# Designing a minibinder for an ABM domain-containing protein

A binder for this ABM domain-containing protein from Bacteroidota faces a mixed surface, where exposed strands and helices offer backbone hydrogen bonds, aromatic rings and both kinds of charge. Every contact displaces water, so the side chains of the 70-residue minibinder must repay that cost in shape and chemistry. All structures and outcomes here are computed predictions, and none has been measured.

Target sequence: MSFKVPPDKQIAVQKVIDTYFGDLYKNGPGGMRSQCYSDNNDDCSFVHLKSFKKEAVANQHFKSLTFREYIQQLSALCNCYPRFSRLQQEQTFESIY

Starting binder: GLFVSKQDLIDALRLIIRAYENGGTVRPVENAASPDDDESAFRSLEEALDPNPSPAQLAKYRRMLRRLEQ

In silico complex, binder last:
């Protein structure tokens, strides 16, 4: 998942990211890892990589209130609303091994 | 192995390659695993995608991205 953050929304988006990761830490499912990265030369570009031990854990997470609230809050702040909705509807999985 | 969304993998590879080509670096913003998990279970994902790759790793990432986008 990638998204671009307007310069005037950086603090608000960081709070949304922190809330999502905080909830994952407290209440997240077993067998999940989440990683968010940014380009040091482009503070507006973010990538959020999620990995799972099992496809079933991934499917349950993408249906969860935690994930839906995260996407809704990001979509309200970012200029990428149609892309977030498309990504959520078209989730497919690859093994990286 | 671990499961990753195809689109997440495409997006991560694009960020890493673009940062490298522009002389930039990729920085972590947040990183979390479930508190119930052994961190060693996820170590191999970090090893598979280096956000600050060597030239050889970058060539591999370009090949992976081409394959995923077909």
């Amino acid at each position: 998942m990638s998204f671009k953050v307007p310069p005037d929304k950086q603090i608000a988006v960081q709070k949304v990211i922190d809330t999502y990761f905080g909830d994952l830490y407290k209440n997240g499912p077993g067998g999940m890892r989440s990683q968010c990265y940014s380009d040091n030369n482009d503070d507006c570009s973010f990538v959020h990589l999620k990995s799972f031990k099992k496809e079933a854990v991934a499917n349950q997470h993408f249906k969860s209130l935690t994930f839906r609230e995260y996407i809704q809050q990001l979509s309200a702040l970012c200029n990428c609303y149609p892309r977030f909705s498309r990504l959520q509807q078209e989730q497919t999985f690859e093994s990286i091994y | 192995g671990l499961f990753v969304s195809k689109q997440d993998l495409i997006d991560a590879l694009r960020l890493i390659i673009r940062a490298y080509e522009n002389g930039g670096t990729v920085r972590p913003v947040e990183n979390a695993a479930s508190p119930d998990d052994d961190e060693s279970a996820f170590r191999s994902l970090e090893e598979a995608l280096d956000p600050n790759p060597s030239p050889a790793q970058l060539a591999k990432y370009r090949r992976m991205l081409r394959r995923l986008e077909q």

Each variant is compared with the parent, the best design so far. Residues belong to the binder unless marked as the target's.

## 1. V4A + F42A

V4, in the first strand, packs against target S51 and I96 and pairs its backbone with target E94. F42, in the second helix, covers target G31, M32, R33, S51 and K53. What happens when both become alanine?

Predicted affinity decreases. A4 touches target S51 and F93 without the backbone bond, and A42 makes no lasting contact. Reduced packing may be responsible, but neither mutation can be singled out.

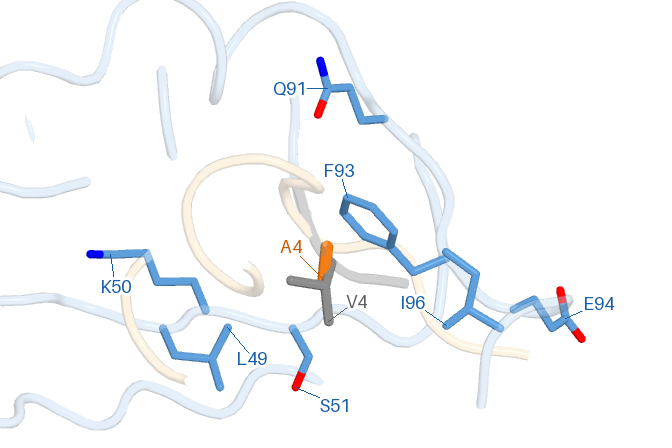
V4A near target S51, F93, E94 and I96, with the old side chain gray, the new one orange and target residues blue. Dashes in these pictures mark polar contacts in a single prediction; some don't hold up in repeat predictions, and the text doesn't count them.

## 2. F3D + A32Q

F3 pairs its backbone with target F52 and packs along target K53, K54 and E55. Loop residue A32 touches target F21 and bonds to the backbone of target S34. How do polar replacements fare?

The predicted loss is large, and the model cannot place the binder reliably. Aspartate may miss the ring's packing, or glutamine may crowd the loop.

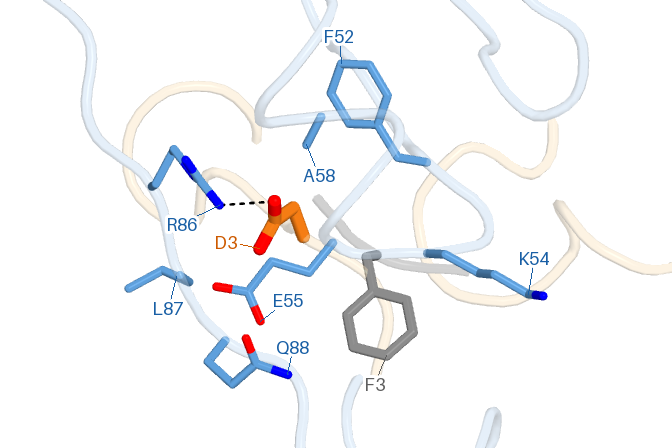
F3D with target F52, K54 and E55.

## 3. V29W + A32P

V29, in the second strand, pairs with target C36 and touches target Y37, S38 and F46. A32 still rests on target F21. What do tryptophan and proline do here?

Predicted affinity increases, and this variant becomes the parent. The binder shifts its pose. W29 keeps the backbone pairing, packs against target Q14, I17, F21, C36, S38 and F46, and hydrogen-bonds to target D18. P32 meets target Y25, while R27 gains bonds to target Q14 and D18. The indole plausibly fills space that valine leaves open, though the two mutations share the credit.

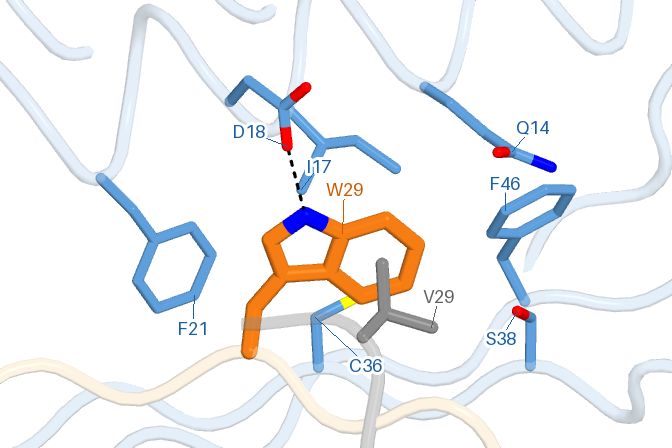
V29W with target Q14, I17, D18, F21, C36, S38 and F46.

## 4. A19G

A19, in the first helix, only grazes target D39. Does its methyl group matter?

The predicted effect is negative. G19 grazes the same residue, so the contacts offer no explanation. Glycine's flexibility may destabilize the helix.

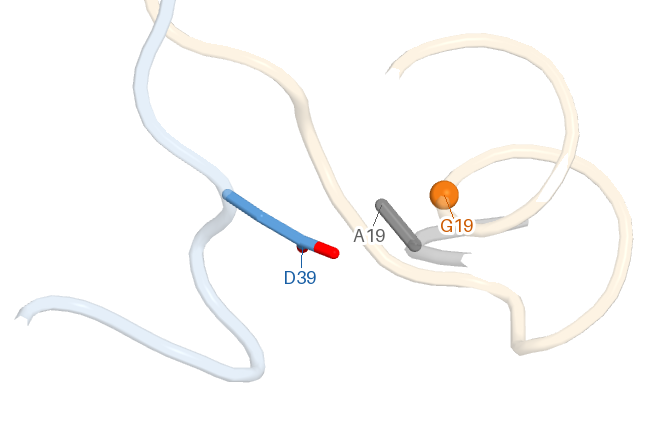
A19G beside target D39.

## 5. D37N

Loop residue D37 hydrogen-bonds to the backbone of target G31. What follows from removing its charge?

Predicted affinity holds steady, and the parent stays. N37 only brushes target G30 and G31, while the L45 backbone gains a bond to target R33. The original bond seems dispensable or easily offset.

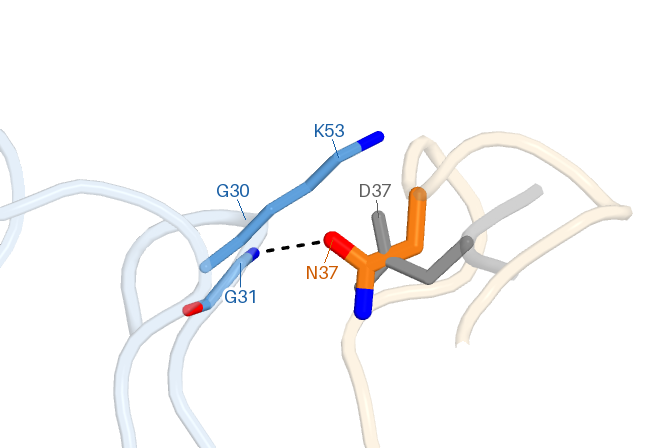
D37N near target G30, G31 and K53.

## 6. F42R

In the parent, F42 lies against target G31, M32, R33 and S51. How does arginine compare?

The predicted effect is neutral. R42 finds no stable partner, but D37, A41 and L45 pick up packing on target G30, K53 and G31, respectively. These neighbors may compensate for the missing ring.

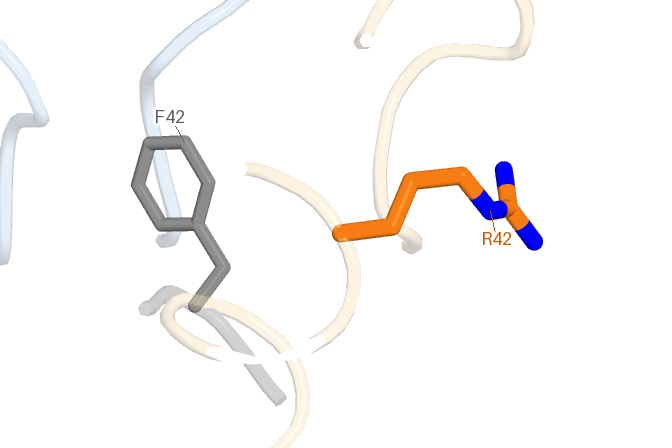
F42R, with the old binder overlaid on the new pose and no target residue near enough to draw.

## 7. F3Y + N31V

F3 pairs with target F52 and also touches target K54, E55 and Q89. Loop residue N31 packs on target L24 and hydrogen-bonds to target R33 and S34. What comes of adding a hydroxyl to one and making the other nonpolar?

There is no clear predicted gain or loss. Y3 preserves the strand pairing. V31 keeps a backbone bond to target S34 and packs on target F21, L24 and Y25, while P32 loses that tyrosine. New packing may balance lost contacts.

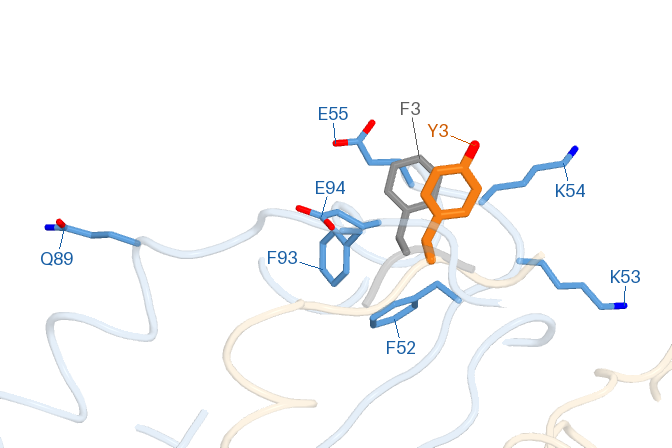
F3Y with target F52, K53, K54, E55 and Q89.

## 8. G1N + L15R

The terminal G1 has only glancing contact with target K53 and E90. L15, in the first helix, packs against target Y37, S38 and V47. What do larger, polar side chains bring?

Predicted affinity decreases sharply, leaving no trustworthy pose. Burying arginine's charge against a largely nonpolar patch is a likely cause, although G1N may contribute.

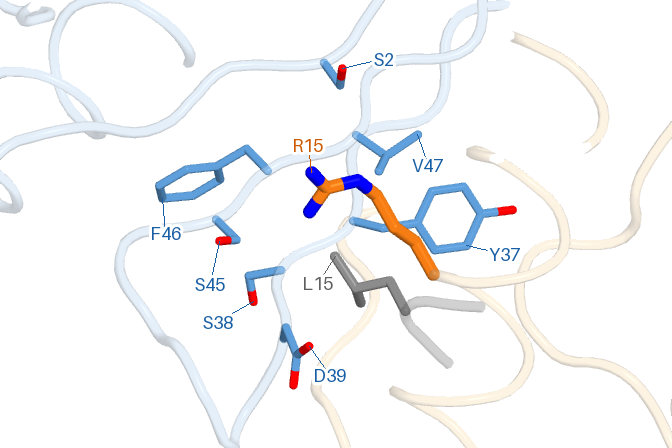
L15R with target Y37, S38, D39 and V47.

## 9. R27D

R27, in the second strand, pairs with the backbone of target S38, hydrogen-bonds to target Q14 and forms a salt bridge with target D18. What does reversing its charge do?

The predicted effect is strongly negative, and the binding arrangement becomes uncertain. Aspartate is probably too short to reach target Q14, and it would replace attraction to target D18 with repulsion.

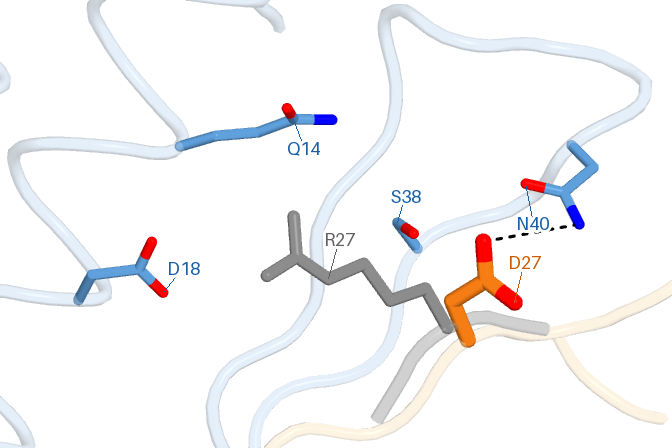
R27D with target Q14, D18, S38 and N40.

## 10. D8Y

D8, in the first helix, hydrogen-bonds to the backbone of target M1. How does tyrosine fare in its place?

A large predicted loss follows, with no dependable model of the complex. The ring may be too bulky here, or the carboxylate may be needed beside the start of the target chain.

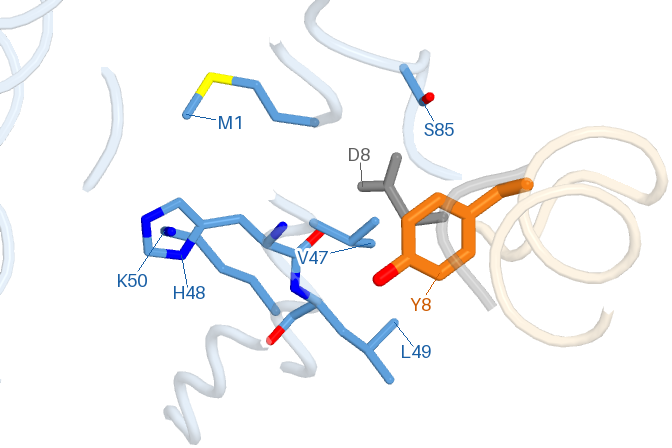
D8Y overlaid on the earlier design's pose, with target M1, V47, L49 and K50.

## 11. E30R

E30, in the second strand, forms a salt bridge with target R33. What does a positive charge do at this position?

The predicted effect is positive, making this variant the parent. R30 gives up the salt bridge and hydrogen-bonds to target Y37. Elsewhere, N31, L2 and S5 gain packing on target R33, F93 and S85, respectively. Arginine's reach may be worth more than the old bridge, since exposed charge pairs often contribute little.

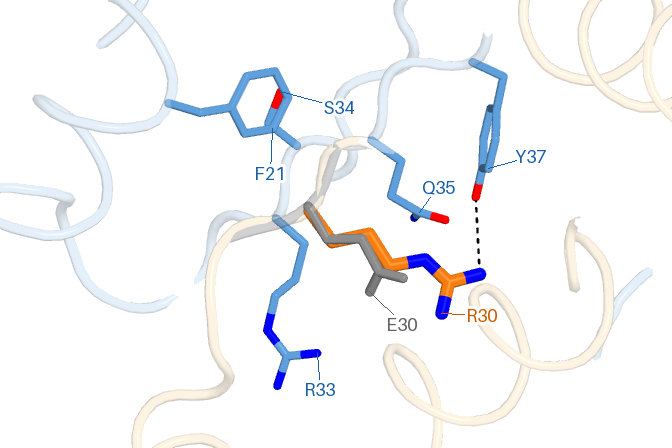
E30R with target R33, Q35 and Y37.

## 12. W29Y

W29 pairs with target C36, packs among target Q14, I17, F21, S38 and F46, and hydrogen-bonds to target D18. What changes with a smaller aromatic ring?

Predicted affinity decreases. Y29 merely skims target S34 and Q35, and R27 loses its salt bridge to target D18. As with valine earlier, the smaller side chain appears to fit less well than the indole, which combines a broad surface with a well-placed donor.

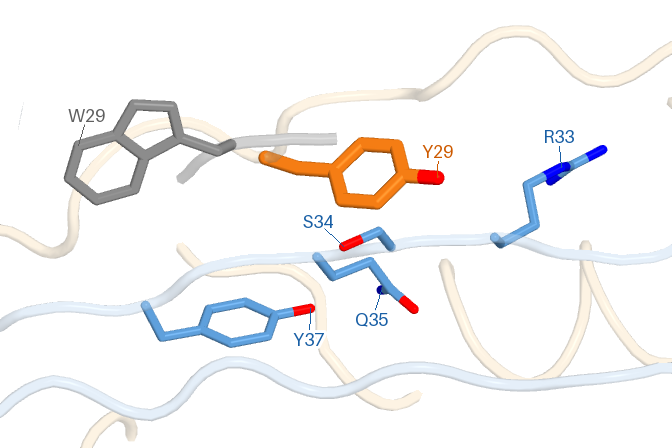
W29Y, with the old binder overlaid on the new pose, near target R33, S34, Q35 and Y37.

## 13. S44W

S44, in the second helix, touches target F93 and E94. What is the effect of a much larger side chain?

Predicted affinity is essentially unchanged. W44 packs on target T92 and F93, but L2 and L45 both lose contact with that phenylalanine. The ring seems to exchange one set of contacts for another.

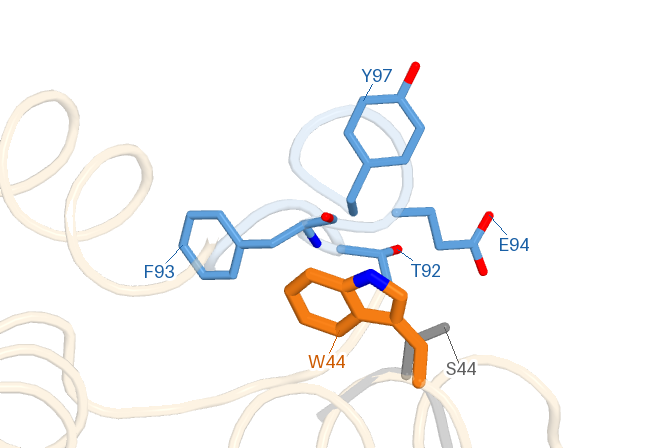
S44W with target T92, F93, E94 and Y97.

## 14. D38N

Loop residue D38 makes only faint contact with target K53. Does neutralizing it make a difference?

The variant and the parent have similar predicted affinity. N38 is equally peripheral, just brushing target R33, so this position probably contributes little.

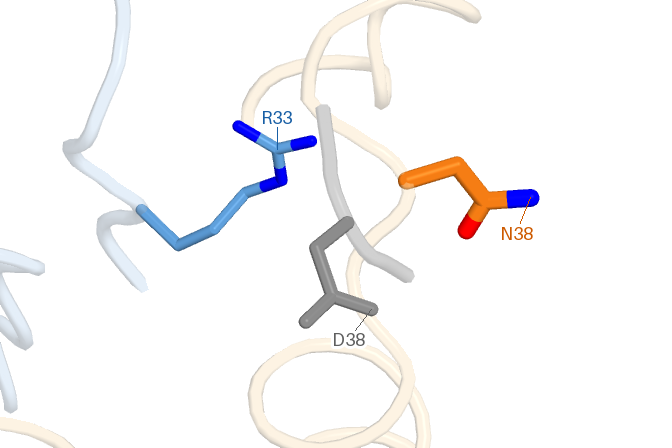
D38N near target R33, with the old binder overlaid on the new pose.

## 15. L15F + F42W

L15 packs on target Y37, S38, D39 and V47, and F42 on target G31, M32, R33, S51 and K53. What happens when both grow?

The predicted effect is again neutral, so neither mutation is kept. F15 extends to target S45 and F46, and W42 hydrogen-bonds to target S51. Meanwhile, L2 loses packing on target S51 and K53 and its backbone bond to target E90, which may cancel those additions.

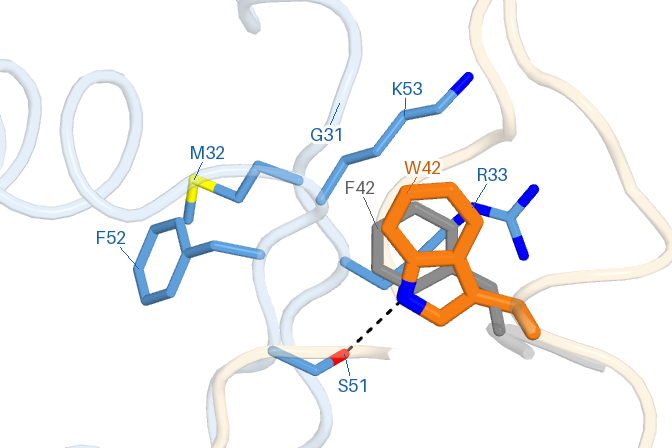
F42W with target G31, M32, R33, S51, F52 and K53.

## 16. E46D

E46, in the second helix, forms a salt bridge with target R33. What does shortening it by one carbon do?

The result is a predicted gain, and the mutation is kept. D46 retains the bridge and adds a hydrogen bond to target Q35. A12 and I16 gain packing on target Y37, while E39 loses its bridge to target R33. The shorter side chain plausibly positions its carboxylate to serve both partners.

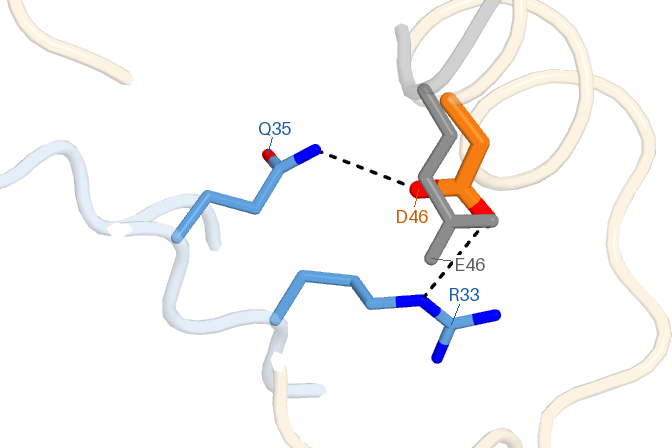
E46D with target R33 and Q35.

## What the predictions favor

The best design carries V29W + A32P + E30R + E46D. Its interface is modelled with confidence, and its predicted affinity is far higher than the starting binder's.

Final binder: GLFVSKQDLIDALRLIIRAYENGGTVRPWRNPASPDDDESAFRSLDEALDPNPSPAQLAKYRRMLRRLEQ

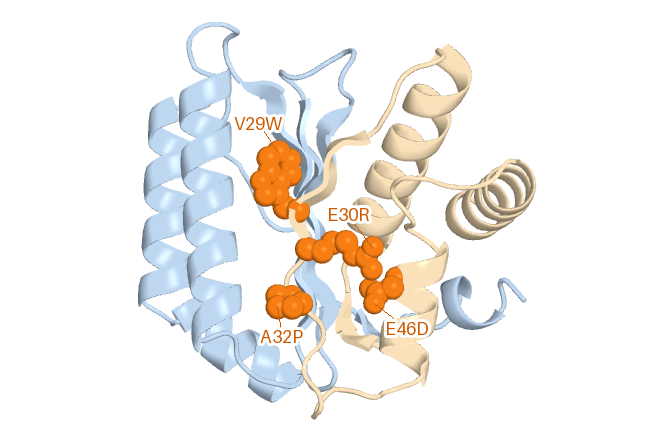
The final complex, with the target pale blue, the binder pale orange and side chains that differ from the start as orange spheres.

The predictions favor a binder whose strands pair with the target backbone, around target F52 on one side and target C36 and S38 on the other. Position 29 does best with tryptophan against target I17, F21 and F46. Beside it, arginine at 27 complements target D18, and arginine also outperforms glutamate at 30. Aspartate suits position 46, between target R33 and Q35, and position 8, beside target M1.

Evidence from paired mutations is less direct, but it supports an aromatic ring at 3, a hydrophobic side chain at 15 and proline at 32. Positions 37, 38, 42 and 44 each tolerate a substitution with no predicted benefit.

The predictions argue against an acid at 27, tyrosine at 8 or 29, and glycine at 19. Charges at 3 or 15 and shrinking 4 and 42 together also warrant caution. Extra bulk appears useful only where it fills available space without costing neighboring contacts.